Target, the IrrE N-terminal-like domain-containing protein from Nocardiaceae: MVKRLYDAVAAAGIFVVEGDIPSSEPARYYPSHRCIVLKSGLRQRDAVSALGHELGHHHYGHRCALDDLLHAKQERQADEFAAQLLITPAEYREAERLHGTHEGAIAHHLGVTVRIVRVWKELWMRRN

Starting binder, a 76-residue minibinder: NEEEEEFEEAIKMARKAAAEIHEARRAGEKDVEIDIGGNVKFRIVFGDPDDDDDTEKLIERLIVIFAVLKRILLKQ

This is the structural model for those sequences.
């Protein structure tokens, strides 16, 4: 999963710049510079989920949203991109086999946030 | 003038960082630690070597990335 994430970042020509920054945001994508600034010291599952989300903004070419509805759509699209990148169907099936329907345990097993697990489930059900 | 001196310093820093990135890639490493002054350090993570990046484009990107980082630090 982590290798798959960084392979996608490299394929997009994006630098991840990681450091101890005074920011309330865990990560931010700067489209003009093709760089993602990532806060250090995050738990791995928070860091990989945030990075996948910012790569989603790159993928869709998102810009600053002018209203709350557009913003919410952009955030949902970025989360869907992250979920598809970070979780394969095979990985999800194995996690579900081990943990049943317990989303927290599944998220811990997969190394992502519970929000990303929920997004993945919703997206998978919609497309199958 | 002051703007020209700042630009020249940014170029110097970017050239040094580009050389460090190239050396790290040749050694099979996937990141470098860059000091941007005042004991502030950032780790730049890059993937496997990319055949398409040239040094001049890398320097241009690094100049702007360092400018962004300095602005973030000044807001504290």
């Amino acid at each position: 999963m982590v290798k798959r994430l960084y392979d996608a970042v490299a394929a997009a020509g994006i630098f991840v710049v990681e450091g101890d920054i005074p920011s309330s945001e865990p990560a931010r994508y700067y489209p003009s510079h093709r760089c993602i600034v990532l806060k250090s010291g995050l738990r791995q599952r928070d860091a990989v989920s945030a990075l996948g989300h910012e790569l989603g903004h790159h993928h869709y070419g998102h810009r600053c949203a002018l209203d709350d509805l557009l913003h919410a759509k952009q955030e949902r699209q970025a989360d869907e991109f992250a979920a598809q990148l970070l979780i394969t169907p095979a990985e999800y099936r194995e996690a579900e086999r081990l943990h049943g329907t317990h989303e927290g345990a599944i998220a811990h097993h997969l190394g992502v946030t519970v929000r990303i697990v929920r997004v993945w489930k919703e997206l998978w059900m919609r497309r199958n | 003038n002051e703007e020209e001196e700042e630009f020249e310093e940014a170029i110097k820093m970017a050239r040094k960082a580009a050389a460090e990135i190239h050396e790290a890639r040749r050694a099979g490493e996937k990141d470098v630690e860059i000091d941007i002054g005042g004991n502030v350090k950032f780790r730049i993570v890059f993937g496997d070597p990319d055949d398409d990046d040239d040094t001049e484009k890398l320097i241009e990107r690094l100049i702007v990335i360092f400018a962004v980082l300095k602005r973030i630090l000044l807001k504290q």

The site centres on a target strand, Phe15 to Gly19, and the loop after it, with Tyr30, His33, Cys35 and Val37 alongside. The binder's second strand (residues 42–45) pairs with the target strand through backbone hydrogen bonds, while its second helix lays mostly hydrophobic side chains across the adjoining surface.

Nothing here was measured: all structures and outcomes are computational predictions. Each design is compared with the baseline, the best design up to that point.

## Design 1: Gln76→Trp

Gln76→Trp is expected to reduce affinity. The binder's C-terminal glutamine rests against target Pro22. Tryptophan can stack well on proline, but this variant has no reliable pose, so the cause is unclear.

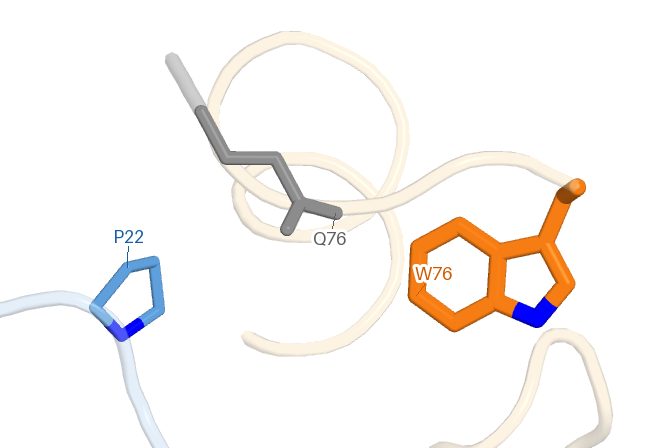
Gln76→Trp overlaid on the baseline pose near Pro22, with the old side chain gray, the new one orange and target residues blue. Throughout, dashed lines are the polar contacts of just the one model drawn; the text counts only contacts that most of the models share.

## Design 2: Phe42→Tyr

On the binder's pairing strand, Phe42→Tyr is predicted to be damaging. Phenylalanine lies against target Val17, Glu18, Gly19 and Ile21, whereas the tyrosine variant cannot be placed with confidence. The added hydroxyl may be hard to accommodate in this close packing.

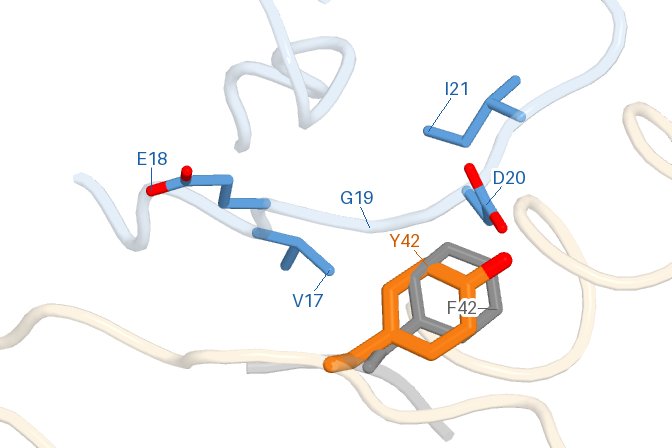
Phe42→Tyr beside target residues Val17 to Ile21.

## Design 3: Val68→Leu

Val68→Leu is expected to enhance affinity greatly and becomes the baseline. Both side chains reach from the binder's second helix to target Tyr30 and His33, so new partners do not explain the gain. Leucine is longer and generally better suited to helices, and it plausibly fits those rings more snugly.

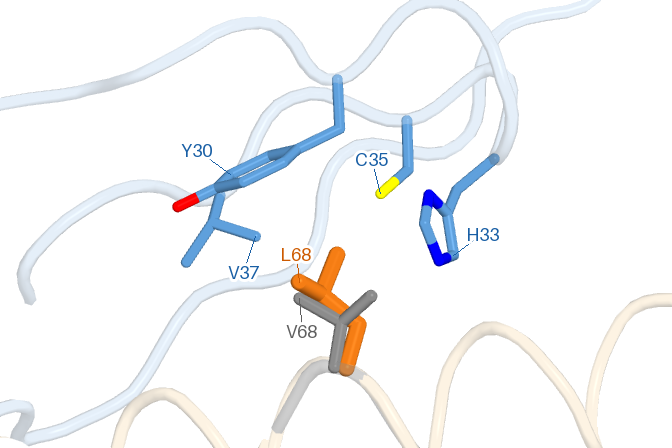
Val68→Leu with target Tyr30, His33, Cys35 and Val37.

## Design 4: Arg61→Leu

A large drop in affinity is predicted for Arg61→Leu. From the second helix, arginine hydrogen-bonds to the backbone of target Gly13 and Arg34 and leans on Phe15 and Arg34. Leucine removes the like-charge pairing with Arg34, but its side chain cannot hydrogen-bond, and no dependable pose emerges.

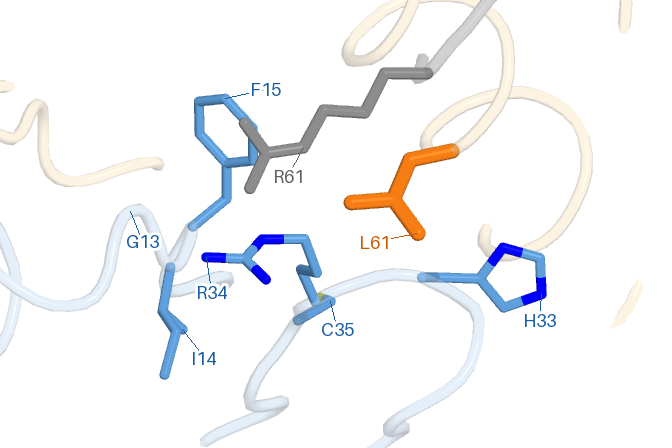
Arg61→Leu near target Gly13, Phe15 and Arg34.

## Design 5: Asp50→Met

Asp50→Met is predicted to be tolerated, with no real gain, so it is not kept. Neither residue makes lasting target contact from this binder loop. Binder Ile44 loses its contact with target Val17, at no evident cost.

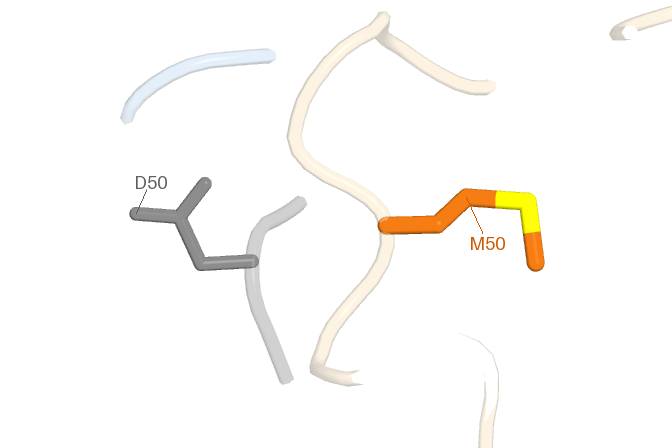
Asp50→Met, with the old binder overlaid on the new pose and no target residue close enough to draw.

## Design 6: Phe46→Leu

Predicted affinity is about the same with Phe46→Leu, and the baseline stands. This binder loop residue gives up its contact with target Phe15, while binder Ile44 and Arg61 lose packing on target Val17 and Arg34, respectively. The ring at position 46 appears dispensable.

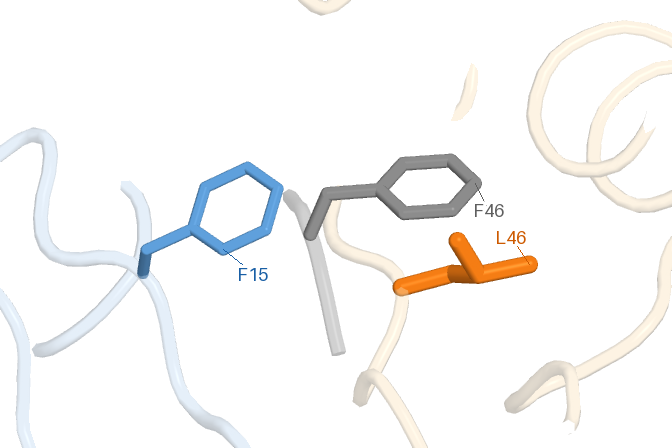
Phe46→Leu next to target Phe15.

## Design 7: Leu68→Phe

Leu68→Phe is predicted to be very damaging. The ring still meets target Tyr30 and His33, but the binder shifts. Its Lys41 replaces Arg43 as the backbone partner of target Glu18, and its Phe42 leaves target Gly19 and Ile21 while picking up Phe15. Binder Glu33 also approaches the like-charged Glu18. Phenylalanine seems too bulky to preserve the original strand pairing.

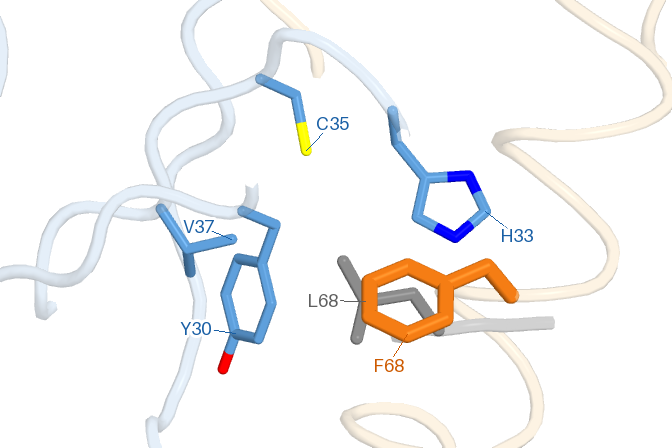
Leu68→Phe among target Tyr30, His33, Cys35 and Val37.

## Design 8: Leu62→Tyr

Affinity is expected to fall sharply with Leu62→Tyr. This leucine on the second helix only grazes target Phe15, yet the variant has no trustworthy pose. So light a contact hardly explains the loss, and the ring may instead disturb the binder's own packing.

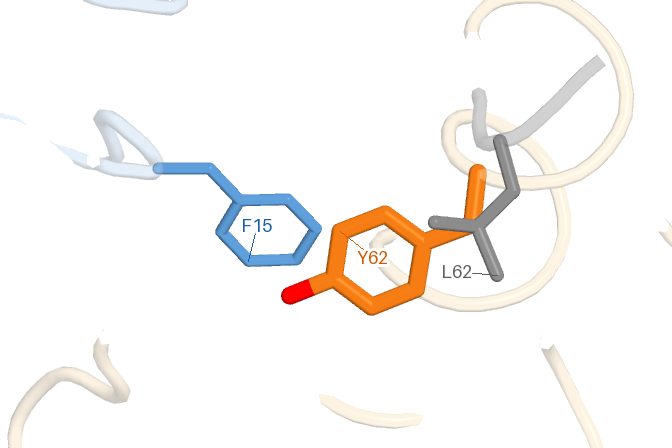
Leu62→Tyr overlaid on the baseline pose beside target Phe15.

## Design 9: Arg61→Trp

Arg61→Trp is expected to reduce affinity markedly. Tryptophan contacts target Ile14, Phe15 and Arg34 and hydrogen-bonds to the His33 backbone, but arginine's bonds to Gly13 and Arg34 are gone. Binder Ile44 and Phe46 also lose touch with target Val17 and Phe15, respectively. The new contacts apparently cannot replace arginine's hydrogen bonds.

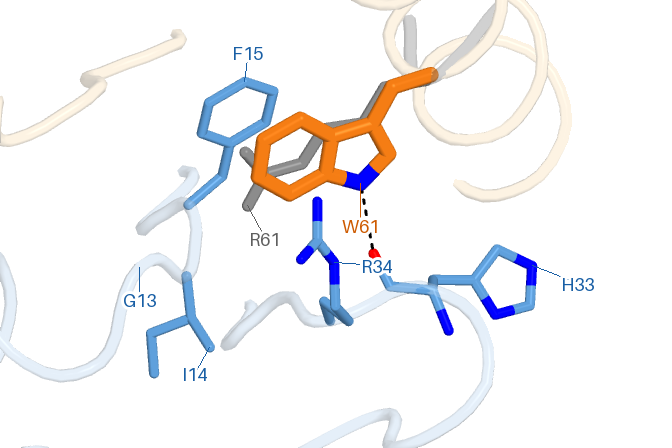
Arg61→Trp with target Gly13, Ile14, Phe15, His33 and Arg34.

## Design 10: Leu68→Glu

The prediction for Leu68→Glu is severely damaging. Leucine's packing on target Tyr30 and His33 gives way to an uncertain pose. Partly burying a carboxylate is probably costly here, which fits a preference for a medium-sized nonpolar side chain.

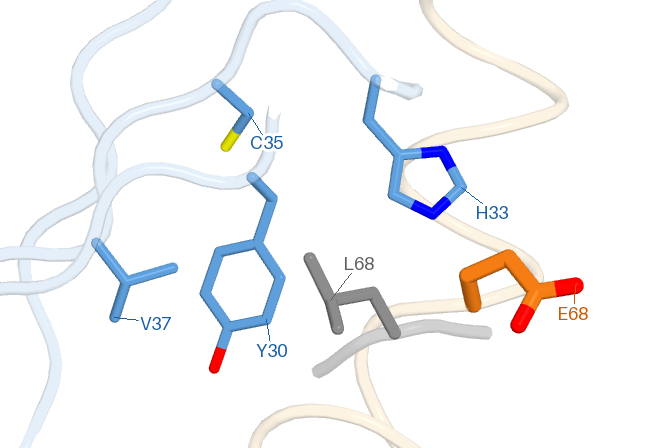
Leu68→Glu facing target Tyr30, His33, Cys35 and Val37.

## Design 11: Val45→Ile

Val45→Ile is predicted to be tolerated without improving on the baseline, and is set aside. Both residues touch target Tyr6 and Val16 and keep the backbone hydrogen bond to Val16. Both are also β-branched and suit a strand, so the extra carbon seems to matter little.

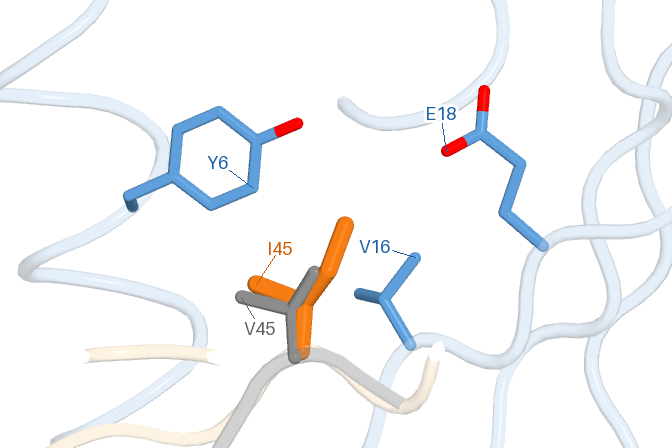
Val45→Ile alongside target Tyr6, Val16 and Glu18.

## Design 12: Ile44→Trp

Reduced affinity is expected from Ile44→Trp. On the pairing strand, isoleucine spans target Phe15 and Val17. Tryptophan keeps only Phe15, and binder Phe46 loses its own contact with that ring. The broad indole may fit poorly where a compact side chain sat.

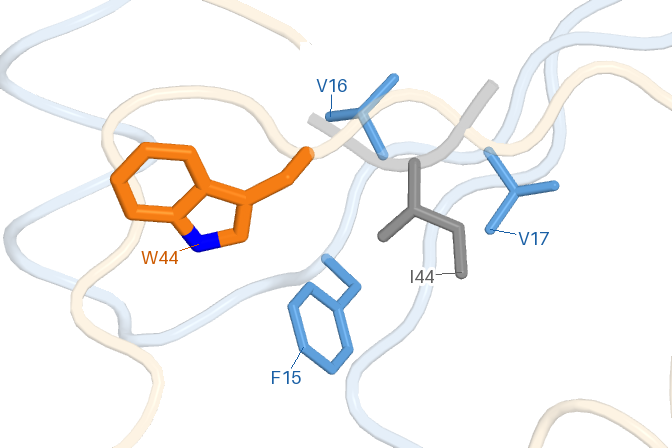
Ile44→Trp against target Phe15, Val16 and Val17.

## Design 13: Arg61→Phe

Arg61→Phe is predicted to be highly damaging. Phenylalanine could in principle stack on target Phe15, but the complex is not modelled convincingly. Leucine, tryptophan and phenylalanine all give up arginine's hydrogen bonds to target Gly13 and Arg34, the likeliest common cause.

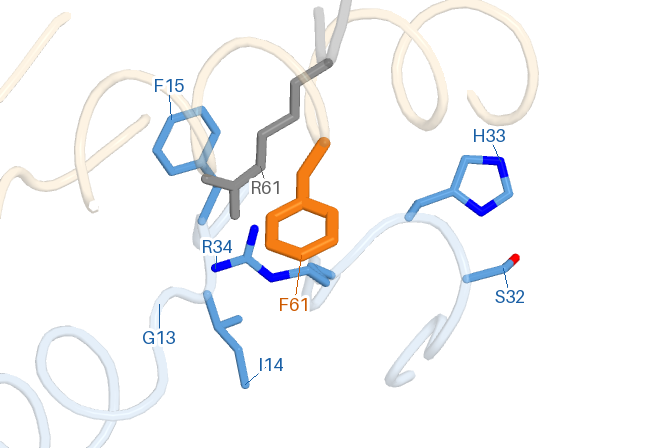
Arg61→Phe overlaid on the baseline pose near target Gly13, Phe15 and Arg34.

## Design 14: Leu62→Phe

With Leu62→Phe, affinity is expected to drop steeply. As with tyrosine, a light touch on target Phe15 is replaced by an unreliable pose. That points to the ring's bulk or shape as the problem, more than tyrosine's hydroxyl.

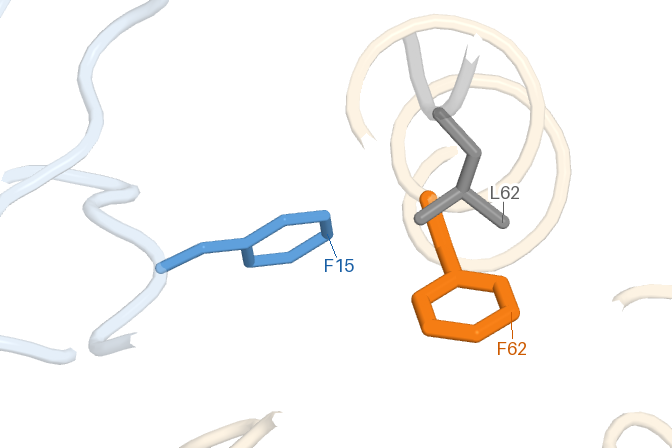
Leu62→Phe near target Phe15.

## Design 15: Ile72→Val

Ile72→Val is expected to reduce affinity substantially. Near the end of the second helix, isoleucine sits against target Ile21, Tyr30 and Val37, while valine merely brushes Ile21, Pro22 and Tyr30. Binder Phe42 also loses target Ile21, and binder Ile44 and Phe46 lose target Phe15. Removing one carbon seems to underfill this patch and loosen the wider interface.

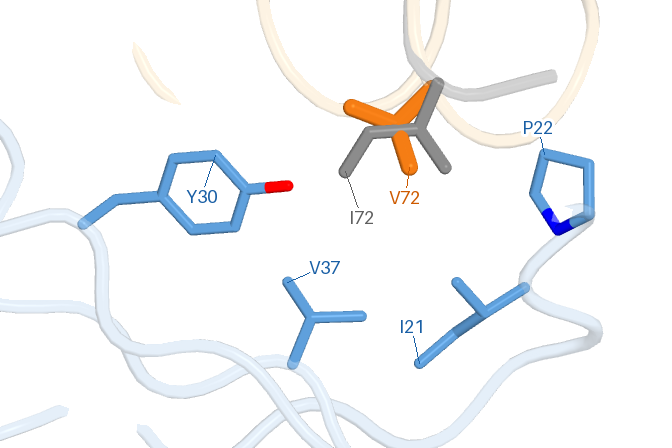
Ile72→Val with target Ile21, Pro22, Tyr30 and Val37.

## Design 16: Ile44→Met

A heavy loss of affinity is predicted for Ile44→Met. Like tryptophan, methionine keeps target Phe15 but loses Val17. The strand pairing also slips: binder Lys41 and Arg43 now bond to the backbone of target Glu18 and Val16, respectively, and binder Phe42 trades target Val17, Gly19 and Ile21 for Phe15. Isoleucine's β-branched shape, which both replacements lack, may help seat this strand.

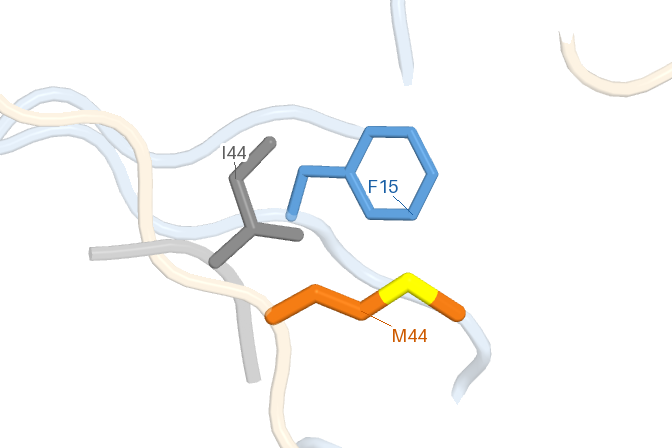
Ile44→Met beside target Phe15, with the old binder overlaid on the new pose.

## Design 17: Gly47→Leu

Gly47→Leu is predicted to be advantageous and joins Leu68 in the baseline. In the loop after the pairing strand, glycine scarcely reaches target Ala10. Leucine covers Tyr6, Val9 and Ala10 on a target helix, along with Val16, and binder Leu73 gains contact with target Ile21. Burying this nonpolar patch probably outweighs the packing that binder Phe46, Arg61 and Ile72 lose on target Phe15, Arg34 and Val37, respectively.

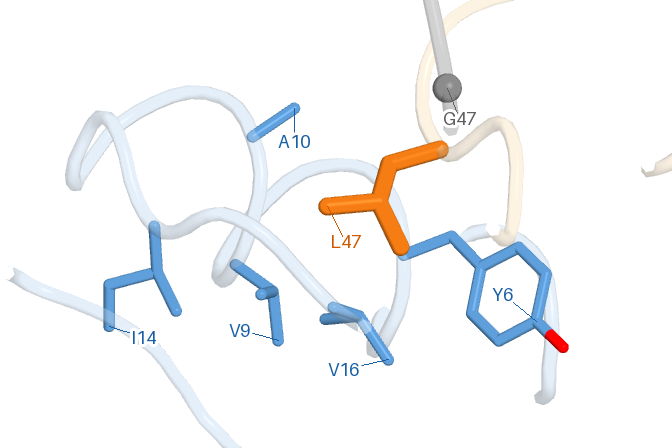
Gly47→Leu near target Tyr6, Val9, Ala10 and Val16, with the old binder overlaid on the new pose.

## Design 18: Asp31→Ser

Asp31→Ser is expected to leave affinity essentially unchanged and is not carried forward. Neither residue consistently contacts the target from the binder's first strand. Binder Phe42 and Leu73 lose contact with target Glu18 and Ile21, respectively, without an apparent penalty.

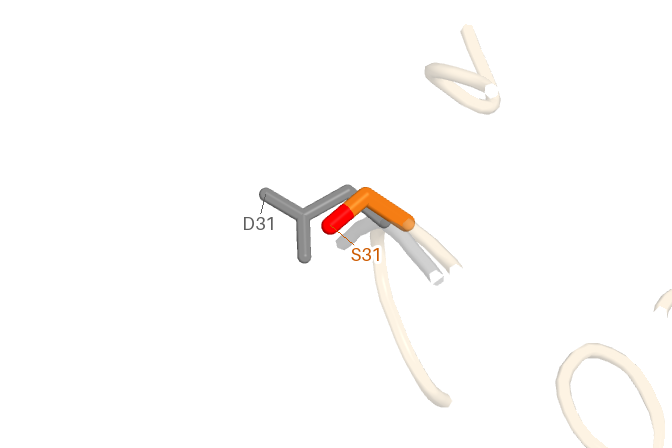
Asp31→Ser, with no target residue near enough to be shown.

## Design 19: Leu73→Tyr

Leu73→Tyr is predicted to be damaging. From the second helix, leucine touches only target Ile21, whereas tyrosine contacts Asp20, Ile21 and Pro22 and hydrogen-bonds to the backbone of the first two. Binder Arg61 also gains a bond to the backbone of target His33. However, binder Phe42 loses target Glu18 and Ile21, and binder Ile44 loses target Val17. Tyrosine may win its contacts at the pairing strand's expense.

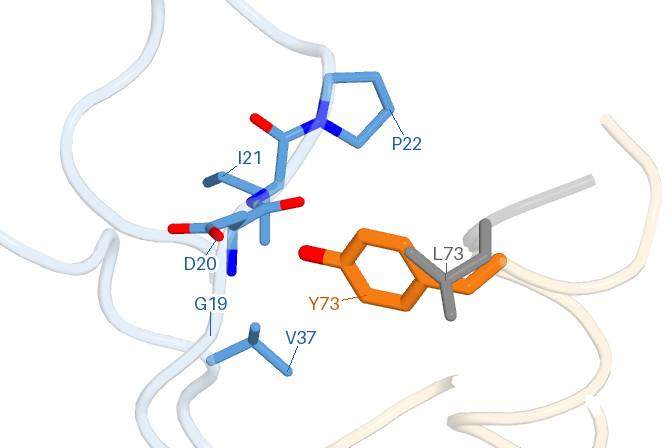
Leu73→Tyr beside target Asp20, Ile21 and Pro22.

## What this target wants

The best design overall is Val68→Leu/Gly47→Leu, with a confidently modelled interface and a much higher predicted affinity than the starting binder.

Final binder: NEEEEEFEEAIKMARKAAAEIHEARRAGEKDVEIDIGGNVKFRIVFLDPDDDDDTEKLIERLIVIFALLKRILLKQ

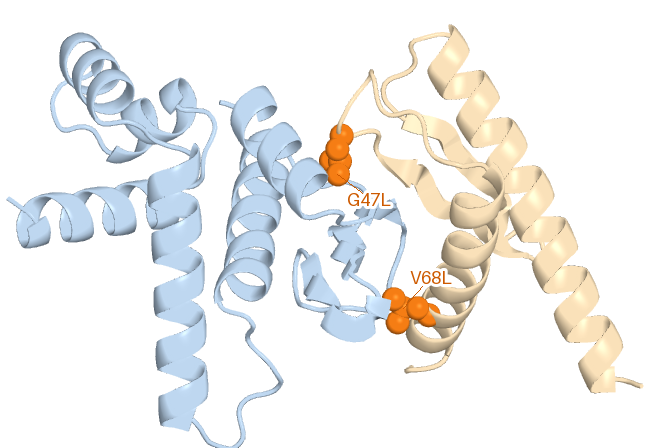
The final complex, with the target pale blue, the binder pale orange and the side chains of Leu47 and Leu68 as orange spheres.

The predictions favor a binder strand held in register, with its Arg43 and Val45 backbone-bonded to target Glu18 and Val16, and Arg43 also forming a salt bridge to Glu18. On that strand, they prefer phenylalanine to tyrosine at 42 and isoleucine at 44, while 45 accepts valine or isoleucine. Leucine at 47 extends the hydrophobic contact onto the target helix.

On the binder helix, they favor Arg61 for its backbone hydrogen bonds, despite the target's nearby positive charge, and aliphatic side chains of the right size elsewhere: leucine at 62, leucine at 68 against target Tyr30 and His33, isoleucine at 72 and leucine at 73. Binder Ile65 and Leu69 also pack in this interface but were not varied. The substitutions tried at binder positions 31, 46 and 50 make little difference.

The changes to avoid, by these predictions, are aromatic rings at binder positions 62, 68, 73 and 76, tryptophan or methionine at 44, a hydrophobic replacement for Arg61, a negative charge at 68, and shortening Ile72. Extra local contacts are a poor guide when they come with a loosened or shifted pairing strand.